# A minibinder on the surface of Lysobacter lysozyme

The surface this binder covers on Lysobacter lysozyme includes a proline-valine loop, a neighboring glutamate, and nearby helices and loops bearing polar and charged groups. The binder is a helical protein of 78 residues.

Target sequence: MLLLAAGLIRPWEGVRYTPYVDPVGVLTVCYGSTKNVDPNRKYTKAECQARLDADMREADAAVRRCVAREMPDGVRAALISLTFNVGPKPVCVGSPGKFARAGDWPNTCKSLELYKYAGGRVYRGLVLRRADERRVCEQGLR

Starting binder: MDERAARELREYAKKAPYGRASPDEERRARRIVRRAKPRLKRDPRLRRRFERAYEEGAGLSPRQARRFKRGLKRLLRR

In silico complex, binder last:
């Protein structure tokens, strides 16, 4: 399940093995990790994977908290990937969460497409990313 | 100007996750926010303009846009 989610996340995220400070002073490394970052070192691929795993577990915790029921592995992986990317609101107060709480997996998967906007505009990269997530989501249906 | 500053933040946000922003570009992006801080505190429209520009640049990574927003909010409380 976390391997499925990692496969959805890694192709779309940049990775930085050397930490950088963003314009508001947040020290960042790897796939956007900000916890306990040492600015004076380079991180390995294995360390960045471990940080990604920790961030995915955080996303999964939000999914489990807001959709407190069992779900197919592909559905769960897609919701983890969406939550990692856009935050927990879609699963906690949005359509994906509503459909998932109802056990409506086809509409859960379809609703991923709603999250294709940045700054009020449709972004092709987000459309494609959501399509990847939908594909995995639907493959998990039995 | 604010439009130029927003444009530079947008371009930085496009590059930073992929390591394509030079050290000079990173310093300029930080300077833009630092210099604008007093105005950002008192002008919510300017703050939203900067946030939107960063969100547009980060387009494929709303996660980074969310972190910028939270960081900006934290920065402006001080």
């Amino acid at each position: 399940m976390l391997l499925l989610a990692a496969g959805l996340i890694r192709p779309w995220e940049g990775v930085r093995y050397t930490p950088y400070v963003d314009p508001v002073g947040v020290l960042t490394v790897c796939y956007g990790s900000t916890k306990n970052v040492d600015p004076n070192r380079k991180y390995t691929k294995a360390e960045c994977q471990a940080r990604l795993d920790a961030d995915m577990r955080e996303a999964d915790a939000a999914v489990r908290r807001c959709v407190a029921r069992e779900m197919p592995d592909g559905v769960r992986a897609a919701l983890i990937s969406l939550t990692f990317n856009v935050g927990p609101k879609p699963v906690c107060v949005g359509s994906p969460g509503k459909f998932a709480r109802a056990g409506d997996w086809p509409n859960t998967c379809k609703s991923l497409e709603l999250y294709k906007y940045a700054g009020g505009r449709v972004y092709r990269g987000l459309v494609l990313r959501r399509a990847d997530e939908r594909r995995v989501c639907e493959q998990g249906l039995r | 100007m604010d439009e130029r500053a927003a444009r530079e933040l947008r371009e930085y946000a496009k590059k930073a996750p992929y390591g394509r922003a030079s050290p000079d570009e990173e310093r300029r992006a930080r300077r833009i926010v630092r210099r604008a801080k007093p105005r950002l505190k008192r002008d919510p429209r300017l703050r939203r303009r900067f946030e939107r520009a960063y969100e547009e640049g980060a387009g494929l990574s709303p996660r980074q846009a969310r972190r910028f927003k939270r960081g900006l909010k934290r920065l402006l409380r001080r």

Every structure and every effect on binding here is computed, not measured. Each variant is compared with the parent sequence, meaning the best design so far.

## The proline-valine loop and the helices facing it

Q: Is any binding penalty predicted from L9S with F68I?

A: Yes, a large one, and the variant has no reliable pose. Binder Leu9 (helix 1) and Phe68 (helix 4) normally cover target Pro23 and Val24. Small, polar serine and branched isoleucine may cover this nonpolar patch poorly.

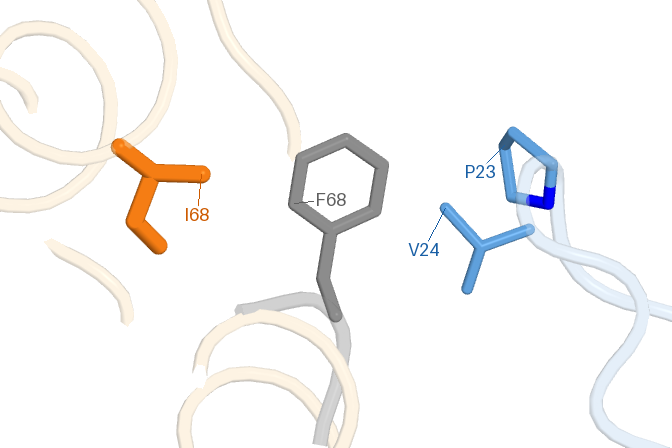
F68I, laid onto the parent's pose, appears beside target Pro23 and Val24, with the old side chain gray, the new one orange and target residues blue. These views use one predicted model apiece and draw its polar contacts as dashes; a bond that most other predictions lack is treated as absent in the text.

Q: Do V33I and R63E improve or worsen predicted binding?

A: They worsen it greatly, leaving the pose uncertain. In the parent, binder Val33 (helix 2) touches target Pro23, while Arg63 (helix 4) forms a salt bridge with target Asp55. Glutamate would put like charges together there, although crowding by isoleucine could also contribute.

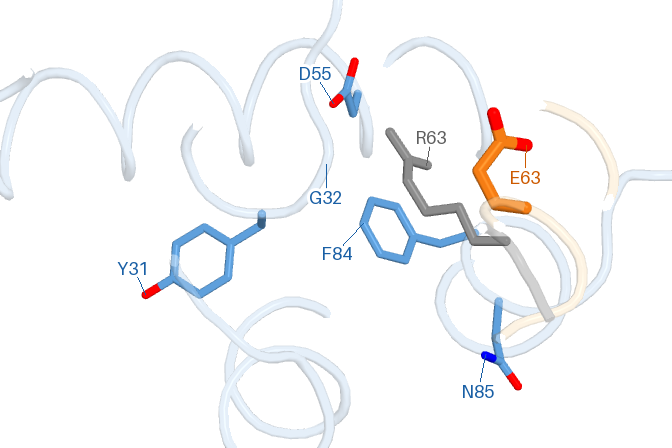
R63E is overlaid on the parent's pose near target Asp55, Phe84 and Asn85.

Q: Is the R30I, R66L variant expected to bind more tightly than the parent sequence?

A: No, predicted binding is essentially unchanged. Binder Ile30 (helix 2) only grazes target Pro23, and Leu66 (helix 4) loses arginine's hydrogen bonds to the backbone of target Asn85 and Val86. These arginine contacts seem dispensable, though a new backbone bond from binder Leu60 to target Asn85 may compensate. The parent stays.

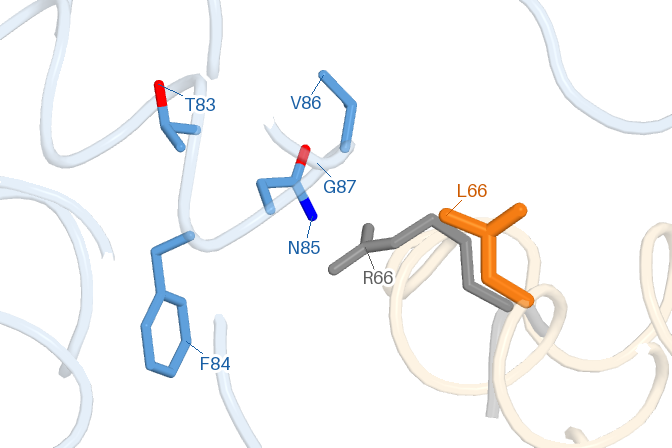
R66L is shown beside target Asn85, Val86 and Gly87.

Q: Would S61N with L72I be preferred for engaging the target?

A: No, the parent is predicted to bind far better, and the variant cannot be placed with confidence. Binder Ser61, in the loop before helix 4, ordinarily hydrogen-bonds to target Glu13, and Leu72, within that helix, rests on target Val24. This pairing cannot show which change is responsible.

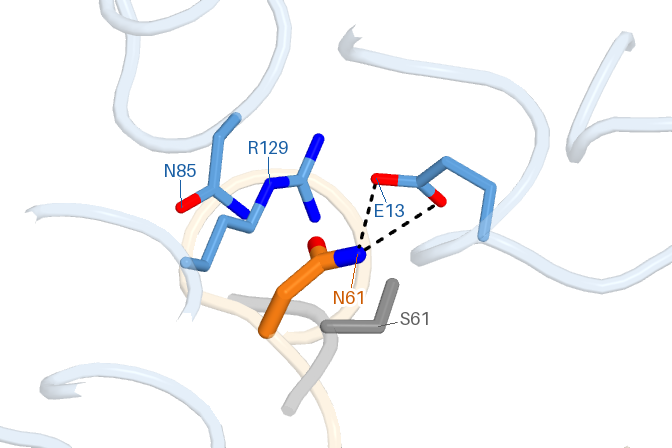
S61N is shown with target Glu13, Asn85 and Arg129.

Q: Do E55Q and F68L carry a predicted binding penalty?

A: Yes, a severe one, with no dependable pose. The parent's Glu55 (helix 3) lies against target Ala118 and hydrogen-bonds to the target's Gly119 backbone. Glutamine removes its charge, while leucine removes the binder's ring over target Val24. Two failures involving Phe68 hint that the ring matters.

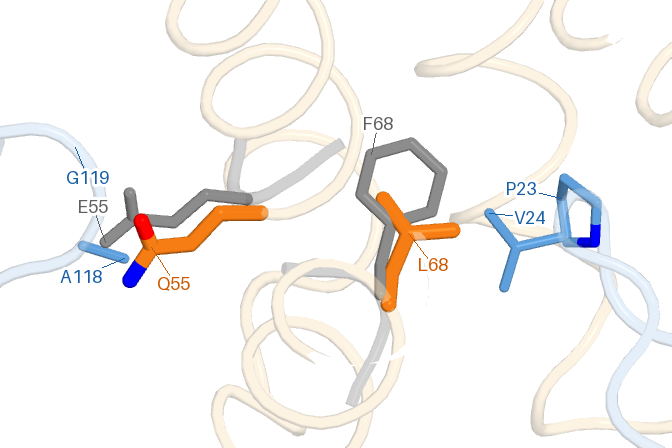
E55Q and F68L are shown with target Pro23, Val24, Ala118 and Gly119.

## Around target Trp12 and Glu13

Q: Can you tell me whether M1D with Q64R improves or worsens modelled binding?

A: It improves it, and this variant becomes the parent sequence. Binder position 1 has no lasting target contact before or after. In helix 4, binder Gln64 merely brushes target Tyr20, whereas Arg64 forms a salt bridge with target Glu13. That charge pairing is the likelier explanation, though it is not tested alone.

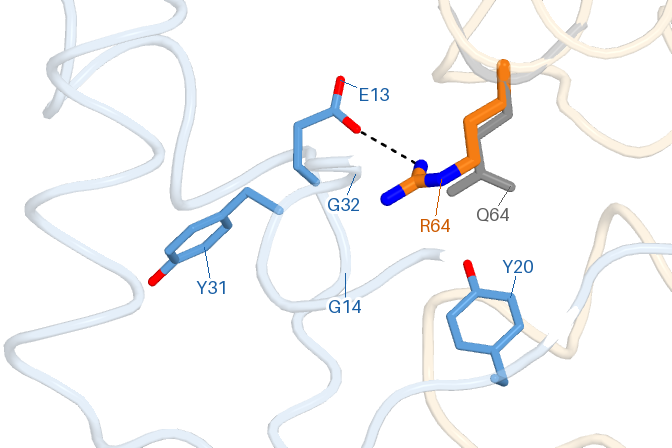
Q64R is shown near target Glu13, Gly14 and Tyr20.

Q: Does the L60H, L75I variant bind more tightly in the prediction?

A: Yes, and both changes carry forward. In the binder's loop, His60 keeps leucine's packing on target Trp12 and Gly125 and adds a hydrogen bond to the Trp12 backbone. Histidine offers both a flat surface and polar atoms, which may suit this spot. Binder Ile75 (helix 4) also newly reaches target Val24, so either change could help.

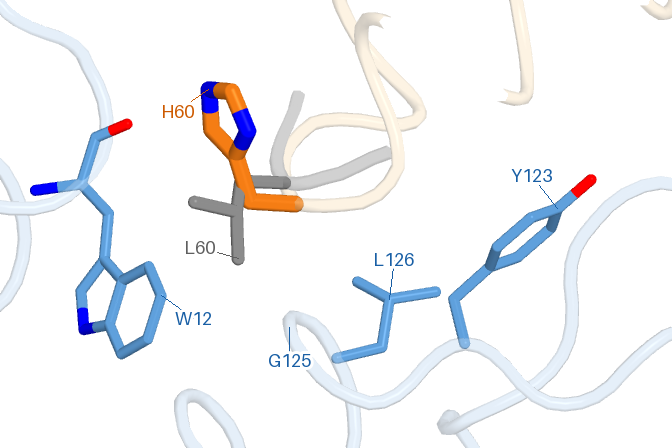
L60H is shown among target Trp12, Tyr123, Gly125 and Leu126.

## The binder's loop and the flanking helices

Q: Would Y12W with G59V be favored over the parent sequence?

A: No, the parent is expected to bind better. Binder Trp12 (helix 1) extends tyrosine's contact with target Pro23 to Tyr20 and Asp22, and binder Val59 settles against target Tyr123. The added contacts do not explain the decline; perhaps the loop needs glycine's flexibility.

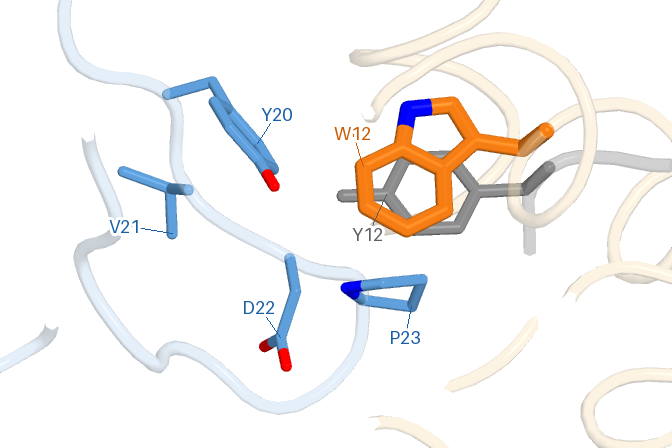
Y12W is shown beside target Tyr20, Asp22 and Pro23.

Q: Is there a computed binding penalty from P62R and G71W?

A: Yes, there is. In binder helix 4, Arg62 keeps proline's contact with target Leu126 and adds Asn85, Val86 and Ala118, while Trp71 leans on target Val24. However, binder Glu56 loses its salt bridge to target Arg121, and binder Arg64 its bond to the target's Glu13 backbone. The extra bulk may displace useful polar contacts.

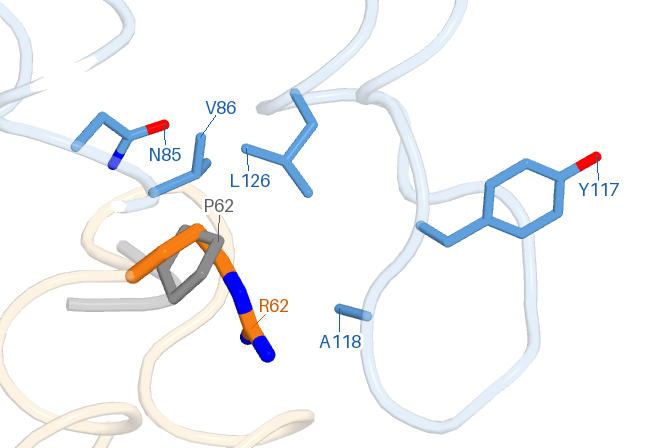
P62R is shown with target Asn85, Val86, Ala118 and Leu126.

Q: Are R64S and L72M predicted to improve or worsen binding?

A: They worsen it. Binder Met72 still covers target Val24, but Ser64 gives up arginine's salt bridge to target Glu13 and its hydrogen bonds to that residue's backbone and to target Tyr20. Serine is probably too short, consistent with the earlier gain when Arg64 arrives.

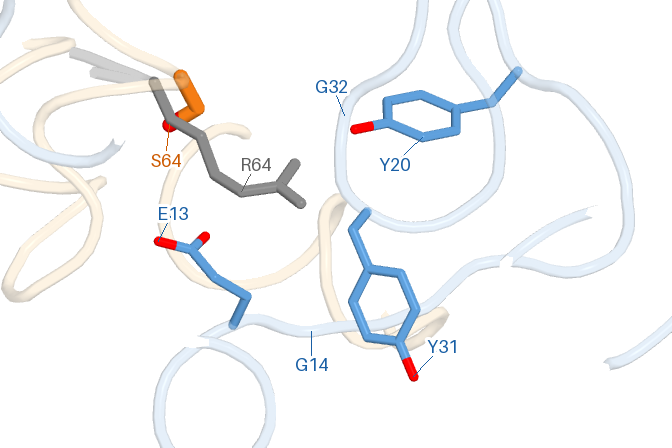
R64S is shown near target Glu13, Gly14 and Tyr20.

Q: Is tighter binding expected from A16V with S61G?

A: No, predicted binding is much weaker. Binder Val16 (helix 1) retains the backbone bond to target Arg16 and adds contact with target Tyr20, which binder Arg64 no longer hydrogen-bonds. Binder Gly61 has no side chain to bond with target Glu13. Either polar loss could matter, as could a looser loop.

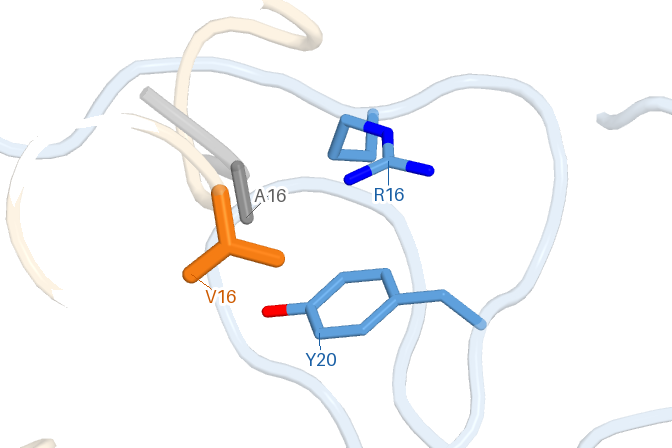
A16V is shown beside target Arg16 and Tyr20.

Q: Would Y54M with R74Q be preferred for engaging the target?

A: No, neither is predicted to bind better, so the parent stays. Binder Met54 (helix 3) rests on target Pro23 as tyrosine does, suggesting that a nonpolar chain suffices. Binder Gln74 (helix 4) drops arginine's hydrogen bond to the target's Val24 backbone without evident cost.

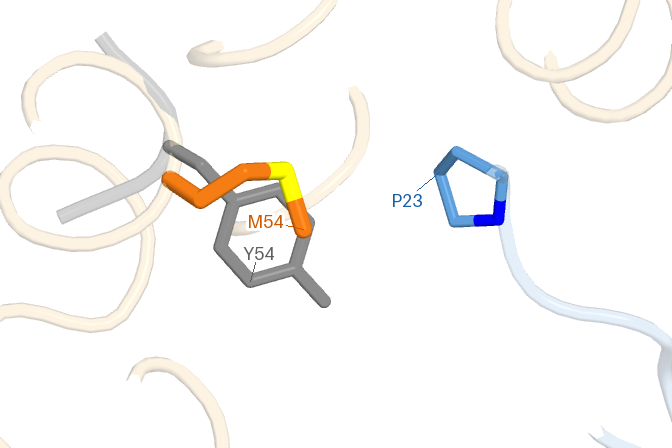
Y54M is shown next to target Pro23.

## Helix 4 and its neighbors

Q: Is any binding penalty expected from F68V with L72V?

A: Yes, a heavy one, and no convincing pose emerges. Both binder positions lie against target Val24 in the parent. Valine is shorter than either original residue and less favorable in helices, so coverage and helix stability may both suffer.

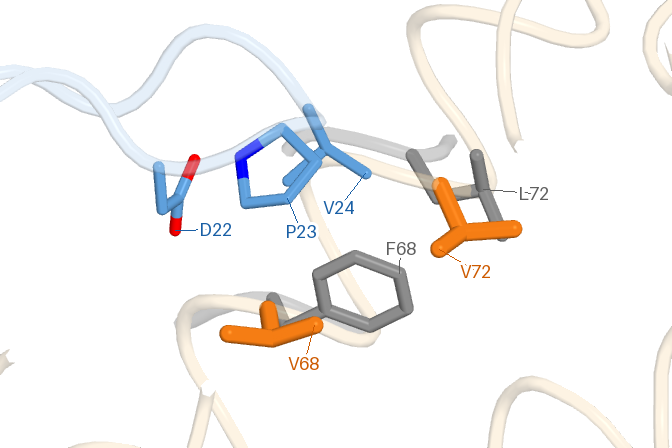
F68V and L72V are shown with target Asp22, Pro23 and Val24.

Q: Do L9F and R63Q improve or worsen computed binding?

A: They worsen it sharply. Binder Phe9 still touches target Pro23. Binder Gln63 keeps the backbone bond to target Asn85 but loses the Asp55 salt bridge and Phe84 packing, and binder Ser61 lets go of target Glu13. Alongside R63E, this suggests that position 63 needs a long, positive side chain.

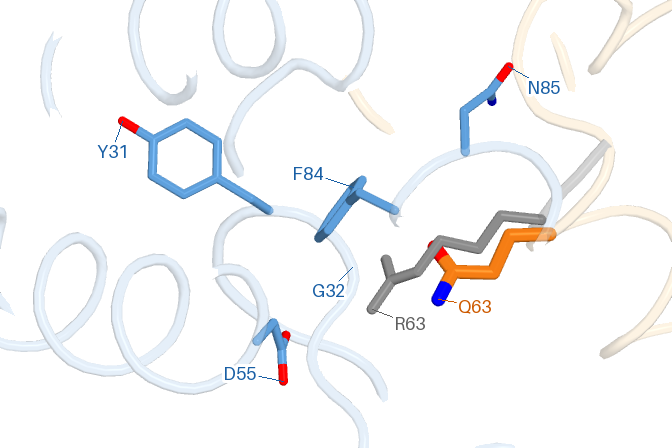
R63Q is shown near target Asp55, Phe84 and Asn85.

Q: Is the Y12A, S61N variant modelled to bind more tightly than the parent sequence?

A: Yes, and it becomes the new parent. Binder Asn61 preserves the hydrogen bond to target Glu13. Binder Ala12 largely gives up target Pro23, while Ala16 gains contact with target Tyr20, perhaps because removing the ring lets helix 1 settle. Neither change is isolated. Since asparagine is tolerated here, L72I becomes the likelier cause of the earlier S61N, L72I failure, although the parent differs.

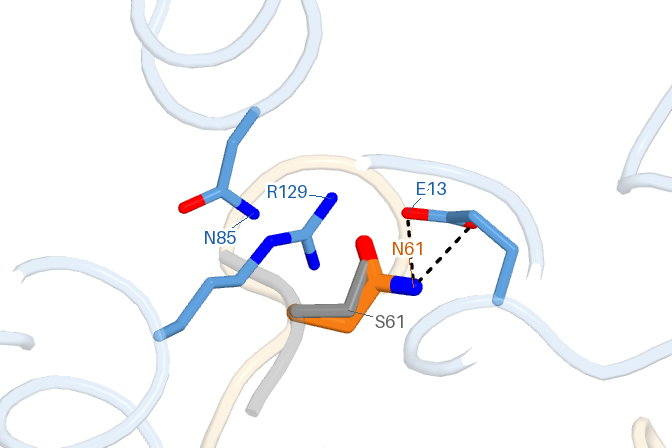
S61N is shown beside target Glu13, Asn85 and Arg129.

Q: Would R66I with R67P be favored for engaging the target?

A: No, the parent is predicted to bind much better. Binder Ile66 only skims target Val86, and Pro67 loses arginine's bond to the target's Gly32 backbone and its packing on Thr34. Proline can also disrupt helix 4. Because an earlier variant tolerates leucine at 66, proline is the stronger suspect.

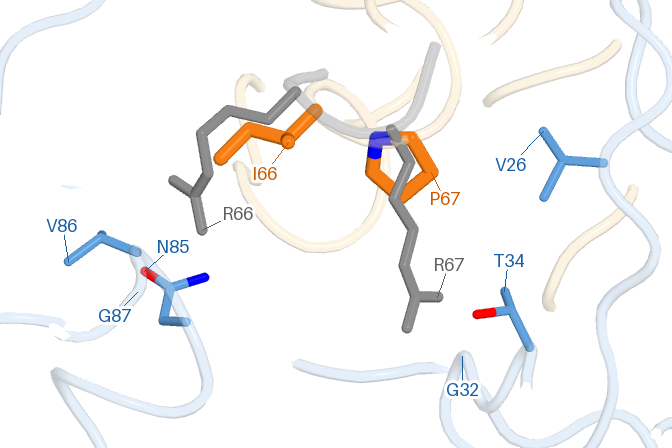
R66I and R67P are shown with target Gly32, Thr34, Asn85 and Val86.

## The whole interface

The best design carries M1D, Y12A, L60H, S61N, Q64R and L75I. It has a confidently modelled interface and is predicted to bind far better than the starting binder.

Final binder: DDERAARELREAAKKAPYGRASPDEERRARRIVRRAKPRLKRDPRLRRRFERAYEEGAGHNPRRARRFKRGLKRILRR

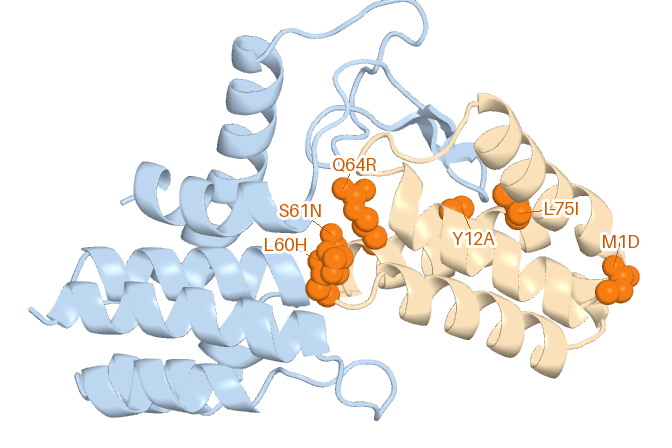
The final complex shows the target in pale blue and the binder in pale orange, with side chains that differ from the start as orange spheres.

Because changes come in pairs, preferences at single positions remain inferences. The predictions favor nonpolar cover over target Pro23 and Val24, especially an aromatic ring at binder 68 and leucine at 72. They favor arginine at binder 63 facing target Asp55, at 64 facing target Glu13, and at 67 near target Gly32. In the binder's loop, they favor histidine at 60 against target Trp12 and a small hydrogen-bonding side chain at 61 for target Glu13.

Binder positions 30, 54, 66 and 74 appear more forgiving, and 12 can be small. The predictions argue against valine or isoleucine at 68 and 72, losing the positive charge at 63 or 64, proline at 67, and adding bulk simply to touch more of the target.